Reading a nanobody interface on a PNPOx-family protein, one change at a time

The surface in question is mostly a helical face, lined with leucines and dotted with charged residues, with two strands and a few loops along one edge. A tryptophan and a proline sit in those loops, so the patch offers greasy ground, some aromatic character and a handful of charges side by side. The target is a pyridoxamine 5'-phosphate oxidase family protein from Nitrososphaerota, and the sequence shown may be just one domain of it. Many members of this family bind flavin cofactors. The binder is a nanobody that reaches this surface mainly through CDR2, helped by CDR1 and some framework residues. All structures and binding outcomes here are computed; nothing was measured in a lab.

Target sequence: MIQYLIDSDIPIRLACLSTSDWPAVVSLWYVYRGEKFYCATQNTAKIVKYLRCSPKCGFEIAGDRFPYRGIRGYGKASILKDKGEDILRLLVQKYFKGKETSRLYKLLLSEKHLQDEVAIEVAPVSMFEWDYKERMSDSV
Starting nanobody: QVQLVESGGGLVQAGGSLRLSCAASGSISSDSNVGWYRQAPGKQRELVAAIIRGASSAYADSVKGRFTLSRDNAKNTVYLQMNSLKPEDTAVYYCNVDDEEDYWGQGTQVTVSS

Here is the predicted structure of the unmutated complex.
Amino acid sequence: MIQYLIDSDIPIRLACLSTSDWPAVVSLWYVYRGEKFYCATQNTAKIVKYLRCSPKCGFEIAGDRFPYRGIRGYGKASILKDKGEDILRLLVQKYFKGKETSRLYKLLLSEKHLQDEVAIEVAPVSMFEWDYKERMSDSV
Amino acid sequence: QVQLVESGGGLVQAGGSLRLSCAASGSISSDSNVGWYRQAPGKQRELVAAIIRGASSAYADSVKGRFTLSRDNAKNTVYLQMNSLKPEDTAVYYCNVDDEEDYWGQGTQVTVSS
Repeated sequence: MIQYLIDSDIPIRLACLSTSDWPAVVSLWYVYRGEKFYCATQNTAKIVKYLRCSPKCGFEIAGDRFPYRGIRGYGKASILKDKGEDILRLLVQKYFKGKETSRLYKLLLSEKHLQDEVAIEVAPVSMFEWDYKERMSDSV
Repeated sequence: QVQLVESGGGLVQAGGSLRLSCAASGSISSDSNVGWYRQAPGKQRELVAAIIRGASSAYADSVKGRFTLSRDNAKNTVYLQMNSLKPEDTAVYYCNVDDEEDYWGQGTQVTVSS
């Protein structure tokens, strides 16, 4: 497991099949634990509908700063209705660390928002690290 | 530099609907937080709906299920569809884009009569 995935504020990009068979990509906050990725969103979100219909997904976590590196792979998603609040609380702690008085933080943790939150669990089937450091160091 | 212009406010009877629009003069980044705030006389401005980067859209408990926030990137516009309006929704509504700087519109008045 790459330590910077634990400490970074980089979102995961999930690629999935829409209900009209187009590739769709969504950026989500994630936590990595137990060799799986966990995201949270509203049960009514399009990505939840898509993954319920077609659970195979691709993913990437990568920064946009030189030198470029990241984690890429594919896996299977599961929607966990009973874990939405628990995962969302972990996500806001990771991404809103030190900002607990924010109106955005409080809105995400409101009672009605939490009631409709579900977790997305992504179990990797294949995952690899990539790093262009040596190749990019020669380019300029 | 982004300038925001709200429209669609007005007077409506309780139970009615309004759609607020917020047109931006520059691009609204998909990475920015975008939201609608409201302020009633004598009260603090409150956030009622937001699109938050990396998270789902979120709504204040008082409007969840009645208000829907949407974004049309092609038109550089953010919308707030307000259904089942109540007198307590009466306020000036402000569009906000939170990037490296906060951008605010001038506000649009919504008045819901009983």

Numbering is sequential along each chain as shown, not an antibody scheme. In the starting model, the binder's I52 sits against the target's W29, L104 and L108, while L47 covers R103, L104 and L107. N33 also meets L104, and Y37 rests on R103. At the edge of CDR2, the binder's D61 bonds with the backbone of K112, and K64 forms a salt bridge with D116. I'll take the mutants in order, each compared with the parent, meaning the best design so far.

The first mutant is Y59->I, at the end of CDR2. In the parent, Y59 makes only light contact with the target's L107 and S110. Annotation for the binder: Y59->I is predicted to make it bind the target worse. The model doesn't settle on a reliable placement for this mutant, so there are no new contacts to read. A likely factor is the loss of the aromatic ring, since isoleucine is greasy but not flat. The parent stays as it was.

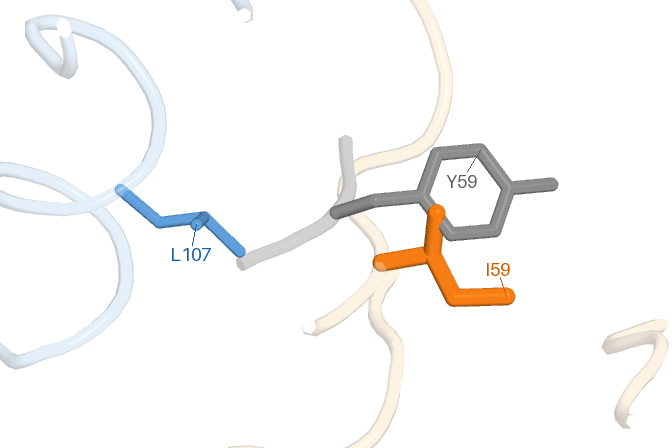
Close-up of Y59->I, with the old side chain in gray, the new one in orange and the target's L107 in blue. Each close-up shows one of several predicted models, with close polar atoms joined by dashes; only those that persist from model to model count as bonds in the text.

Next is G54->E, in the middle of CDR2. G54 has no side chain, but its backbone hydrogen-bonds with the backbone of the target's W29. Following G54->E, this binder is predicted to bind the target more weakly. Again the pose is too uncertain to say what E54 touches. Glutamate brings a negative charge to a spot near L28 and W29, and greasy neighbors like these probably offer it little. The parent is unchanged.

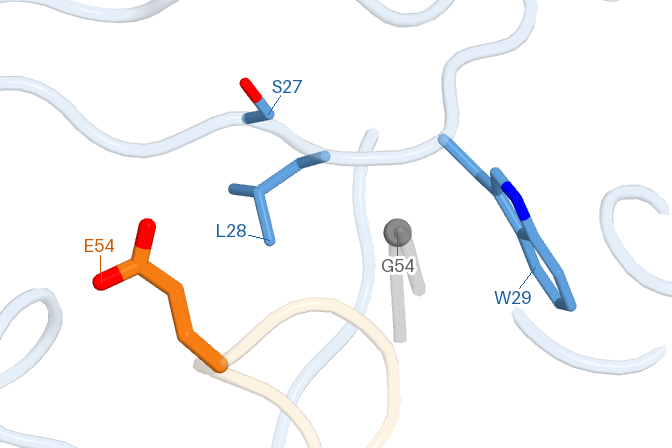
Close-up of G54->E, laid onto the earlier design's pose, near the target's S27, L28 and W29.

The same position gets a smaller change in G54->S. The starting point is the same too: a glycine whose contact with W29 runs backbone to backbone. Should G54->S be made, recognition of the target is predicted to deteriorate. The mutant's interface isn't modelled with confidence, so the fate of that hydrogen bond is unknown. Serine is small and polar, so it probably gains little from the greasy residues nearby, though that alone doesn't explain a loss. The parent keeps its glycine.

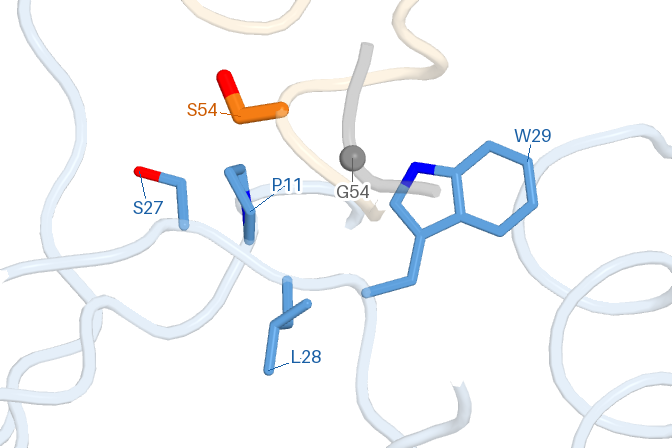
Close-up of G54->S, with the target's P11, S27, L28 and W29 drawn.

I52->F swaps one greasy CDR2 side chain for a larger, aromatic one. I52 is well used in the parent, touching the target's W29, L104 and L108. Predicted binding of the target by this binder after I52->F deteriorates. No dependable set of contacts comes out for F52. Size is the likeliest issue: phenylalanine is bulkier than isoleucine, and a site already filled by I52 may not have room for it. I52 stays in the parent.

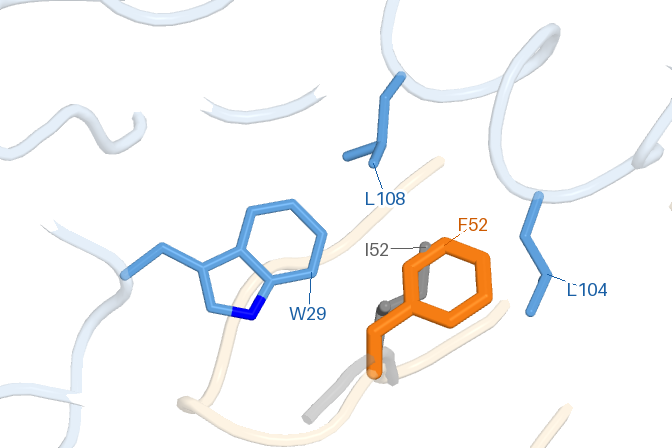
Close-up of I52->F, laid onto the earlier design's pose, beside the target's W29, L104 and L108.

R53->G removes a long, charged side chain from CDR2. In the parent, R53 sits near the target's R13, a pairing of like charges, while its backbone hydrogen-bonds to W29. Flagging R53->G: by prediction, probably looser than the parent. The model can't place the mutant well enough to list its contacts. You might expect relief from taking a positive charge away from R13, but the prediction doesn't show it. The known contacts don't explain why; glycine's extra flexibility is one possibility. The parent keeps R53.

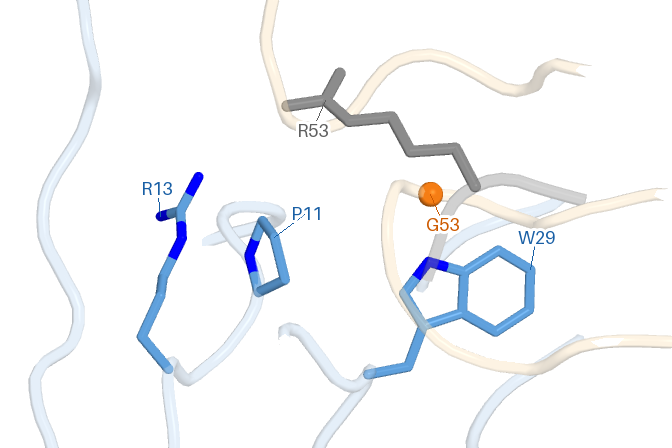
Close-up of R53->G, with the target's P11, R13 and W29 drawn.

Back at the end of CDR2, Y59->R replaces the tyrosine with a long, positively charged chain. The tyrosine's contacts are the same slight ones, to the target's L107 and S110. Annotation for the binder: Y59->R is predicted to make it bind the target worse. The new arginine has no trustworthy position in the model. It gives up the ring and puts a full charge near a leucine, which is probably a poor exchange. The parent carries on with Y59.

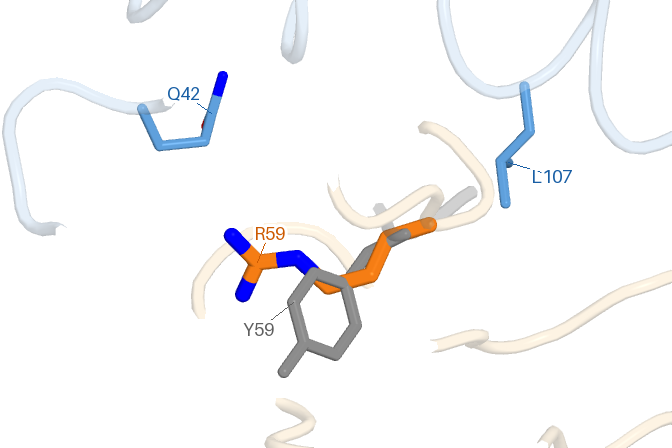
Close-up of Y59->R, laid onto the earlier design's pose, near the target's Q42 and L107.

S57->N is a change from one polar CDR2 residue to a slightly larger one. S57 only grazes the target's Q42 and H113. Following S57->N, this binder is predicted to bind the target more strongly. N57 grazes the same two residues, and elsewhere the binder's S56 no longer rests against T41. So the listed contacts don't account for the gain, and I wouldn't build a story on it. The mutant becomes the new parent, and N57 is carried forward from here.

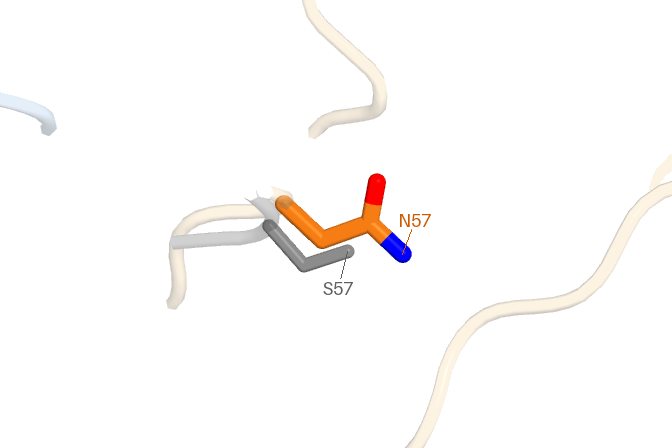
Close-up of S57->N, where no target residue is close enough to be drawn.

A50->G, made on the N57 parent, trims a single methyl group at the start of CDR2. A50 has slight contact with the target's L104 and L107. Should A50->G be made, recognition of the target is predicted to deteriorate by a large margin. The pose is not reliable enough to show what replaces those contacts. Glycine offers less greasy surface and a looser backbone, and either could contribute, but the size of the drop is more than such light contacts would suggest. The parent keeps A50.

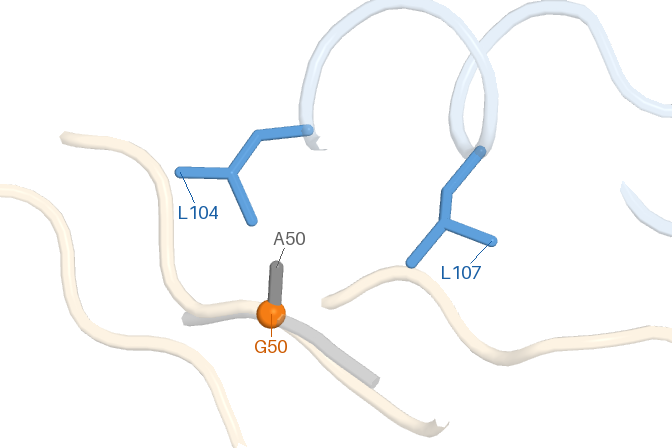
Close-up of A50->G, with the target's L104 and L107 drawn.

Y59->M tries a long, flexible, greasy side chain in place of the tyrosine, which still has just its light touch on the target's L107 and S110. Predicted binding of the target by this binder after Y59->M deteriorates sharply. The model gives no firm placement for M59. Methionine is greasy enough to sit near a leucine, so greasiness alone doesn't seem to be what this position needs. As with isoleucine, the missing ring is the simplest guess. Y59 remains in the parent.

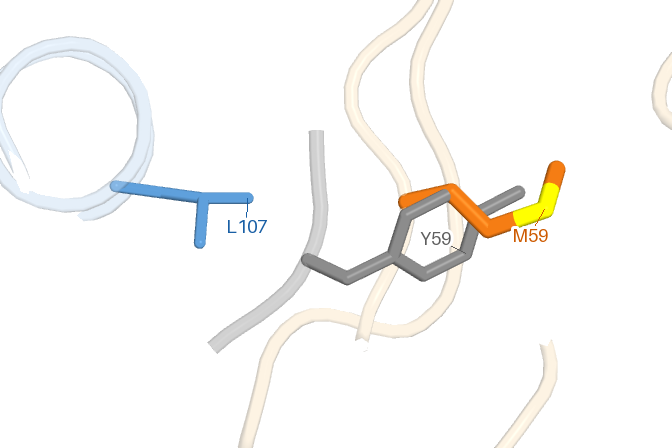
Close-up of Y59->M, with the target's L107 drawn.

A58->Y puts a large aromatic residue where the parent has a small one. A58 rests against the target's L107. Flagging A58->Y: by prediction, probably much looser than the parent. Where Y58 ends up is unclear, because the modelled complex isn't dependable. The likely reason is bulk, since a tyrosine needs far more space than an alanine that already lies against the helix. The parent still has A58.

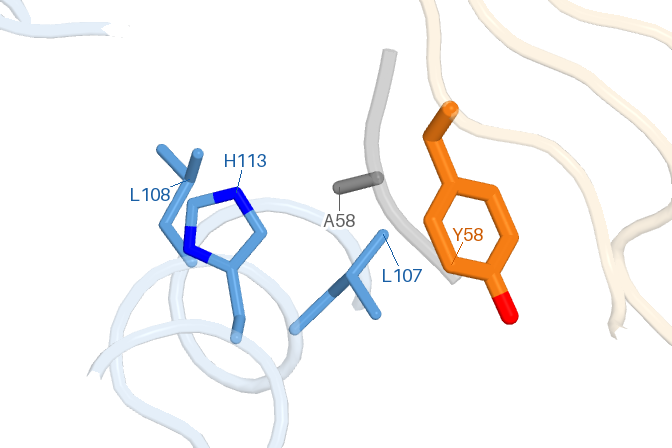
Close-up of A58->Y, with the target's L107, L108 and H113 drawn.

G54->Y takes the glycine in the middle of CDR2 to a large aromatic residue. As before, G54 offers only its backbone hydrogen bond with the backbone of W29. Annotation for the binder: G54->Y is predicted to make it bind the target much better. This time the contacts are clear. Y54 lies against the target's P11, S27, L28 and W29, and the backbone hydrogen bond with W29 is kept. S56 also regains its contact with T41 and its hydrogen bond to H113. The likely reason is that a broad aromatic side chain suits a patch containing a proline, a leucine and a tryptophan. The new parent carries Y54 and N57.

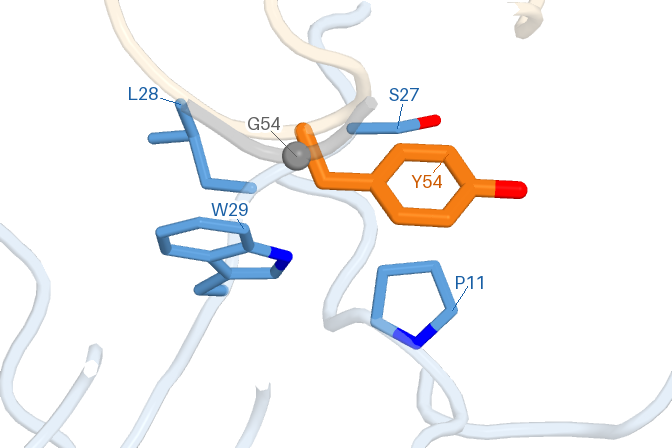
Close-up of G54->Y, with the target's P11, S27, L28 and W29 drawn.

S56->N lengthens a polar CDR2 residue. In the current parent, S56 touches the target's T41 and Q42 and hydrogen-bonds to H113. Following S56->N, this binder is predicted to bind the target much more weakly. N56 still touches T41 and Q42, but now hydrogen-bonds to T41 instead of H113. Farther off, the binder's K64 loses its packing against D116, and D99 loses a salt bridge with R103. The extra size of asparagine may upset a snug spot, though the model can't separate that from the distant losses. S56 stays in the parent.

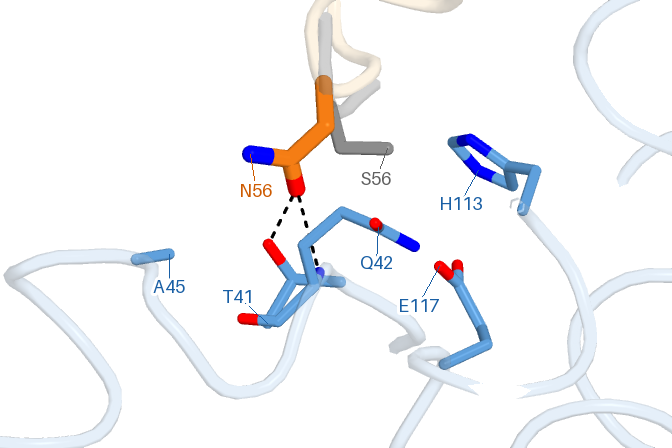
Close-up of S56->N, with the target's T41, Q42, A45, H113 and E117 drawn.

A58->I returns to the alanine that sits against the target's L107, now with a branched, greasy replacement. Should A58->I be made, recognition of the target is predicted to deteriorate by a large margin. No credible contact list is available for I58. Isoleucine should be happy next to a leucine, so polarity isn't the obvious problem. Bulk is the better guess, and it would account for A58->Y as well. The parent goes on with A58.

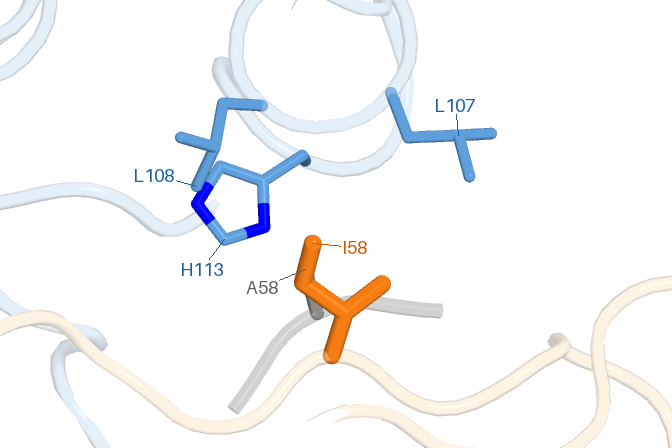
Close-up of A58->I, with the target's L107, L108 and H113 drawn.

A55->L enlarges a small CDR2 residue that touches the target's W29. Predicted binding of the target by this binder after A55->L improves. L55 keeps the contact with W29, adds one with L108, and its backbone hydrogen-bonds to T41. There is a price: I52 no longer touches W29, and S56 gives up Q42 and its hydrogen bond to H113. The added greasy surface next to W29 and L108 probably outweighs those losses. This mutant becomes the parent, now carrying Y54, L55 and N57.

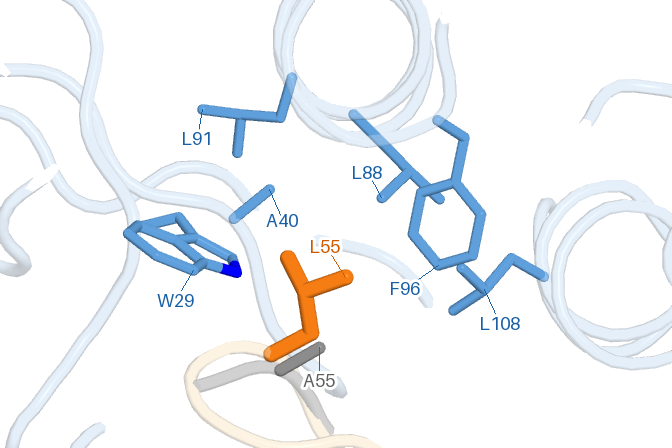
Close-up of A55->L, with the target's W29, A40, L88, L91, F96 and L108 drawn.

V34->I adds one carbon to a CDR1 residue with no steady contact with the target. Flagging V34->I: by prediction, probably indistinguishable from the parent. I34 has no steady contact either. The surroundings do shift in the model: N33 and R53 pick up polar contacts with the target's E100, R53 comes near the like-charged K97, Y37 leaves R103, and L47 leaves R103 and L104. These gains and losses may roughly cancel. The parent doesn't change.

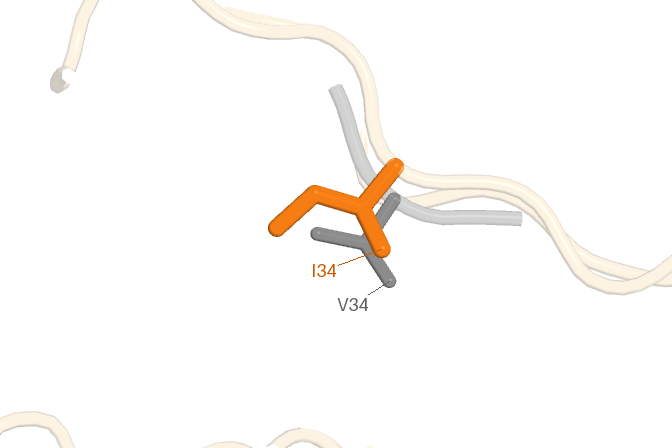
Close-up of V34->I, where no target residue is close enough to be drawn.

N33->L, also in CDR1, swaps a polar side chain for a greasy one. N33 lies against the target's L104. Annotation for the binder: N33->L is predicted to make it bind the target much worse. Oddly, L33 still lies against L104. Y37 gains a hydrogen bond to R103, S56 touches Q42 and K64 touches H113, while L55 loses its backbone hydrogen bond to T41. That one loss hardly explains so large a drop. Losing the polar group of asparagine may matter, but the contacts don't show how. N33 stays.

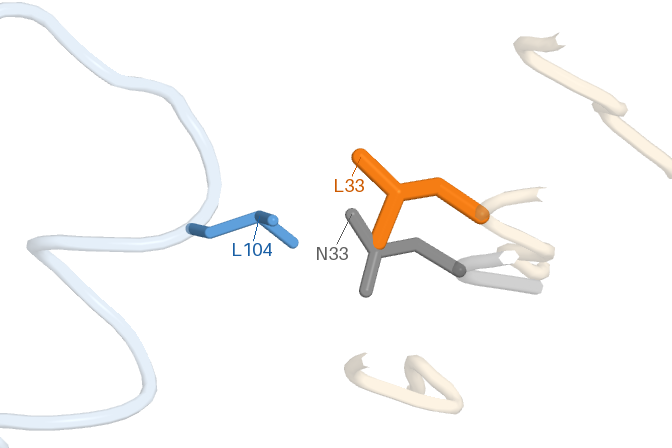
Close-up of N33->L, with the target's L104 drawn.

Y54->N replaces the aromatic residue at the center of CDR2 with a small polar one. Y54 lies against the target's P11, S27, L28 and W29 and shares a backbone hydrogen bond with W29. Following Y54->N, this binder is predicted to bind the target much more weakly. N54 can't be placed with any certainty. Asparagine has no ring and much less surface to offer the proline, leucine and tryptophan, which is the likely reason. The parent retains Y54.

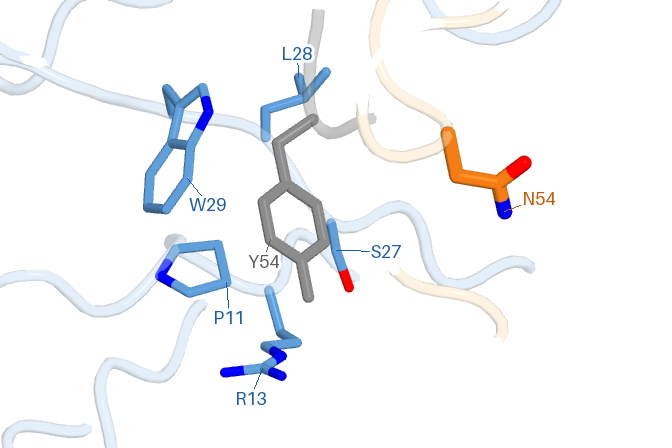
Close-up of Y54->N, laid onto the earlier design's pose, near the target's P11, R13, S27, L28 and W29.

Y59->F removes only the hydroxyl group from the tyrosine that lightly meets the target's L107 and S110. Should Y59->F be made, recognition of the target is predicted to continue unaltered. F59 makes the same light contacts. Tyrosine and phenylalanine share the ring, so the hydroxyl is probably not what matters here. With no predicted gain, the parent stands.

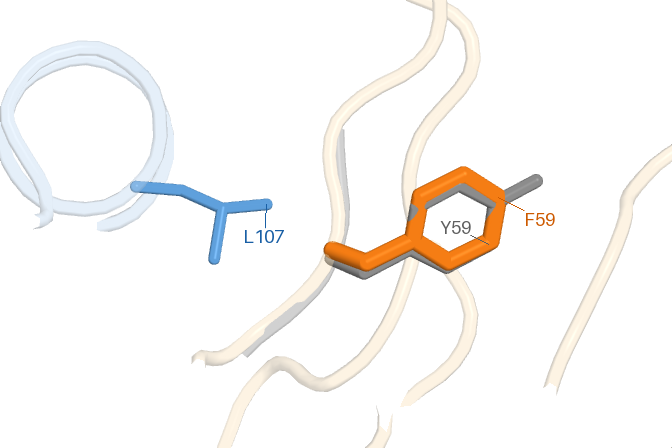
Close-up of Y59->F, with the target's L107 drawn.

The overall best is therefore the starting nanobody with G54->Y, A55->L and S57->N, and it is predicted to bind much better than the start.

Final nanobody: QVQLVESGGGLVQAGGSLRLSCAASGSISSDSNVGWYRQAPGKQRELVAAIIRYLSNAYADSVKGRFTLSRDNAKNTVYLQMNSLKPEDTAVYYCNVDDEEDYWGQGTQVTVSS

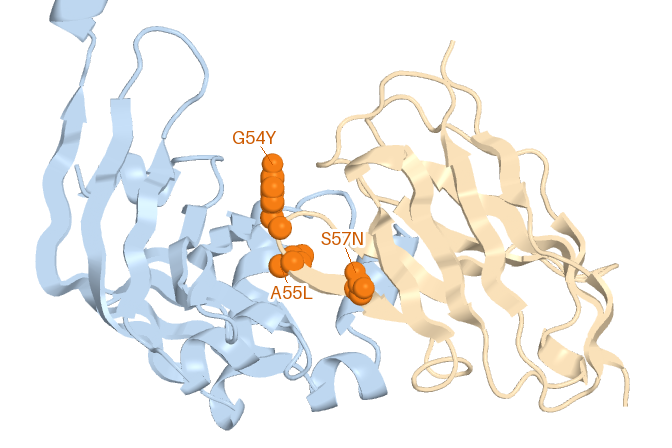
The whole final complex, with the target in pale blue, the binder in pale orange and the side chains that differ from the start as orange spheres.

So what does this target want from a binder? The predictions favor a CDR2 that fills the greasy ground around W29. Position 54 wants a large aromatic side chain against P11, L28 and W29: tyrosine does well there, while glycine, serine, glutamate and asparagine all fare worse. Position 55 favors leucine over alanine, reaching W29 and L108. Position 52 favors isoleucine over phenylalanine, so bigger is not better everywhere.

Along the helix, small is safer. Position 58 favors alanine near L107, with both tyrosine and isoleucine predicted far worse, and position 50 favors alanine over glycine. Position 59 seems to need an aromatic ring, with tyrosine and phenylalanine about equal and isoleucine, methionine and arginine all worse. Among the polar positions, the predictions favor keeping N33, S56 and R53, and N57 over serine, though the contacts explain these preferences poorly.

L47, Y37, D61 and K64 were never changed, so their value is inferred from contacts alone. L47 covers R103, L104 and L107, and Y37 rests on R103. D61 bonds with S110 and K112, despite sitting near the like-charged E111, and K64 pairs with D116. A cautious designer would leave these in place, avoid bulk at 58, avoid small or charged residues at 54, and keep the ring at 59.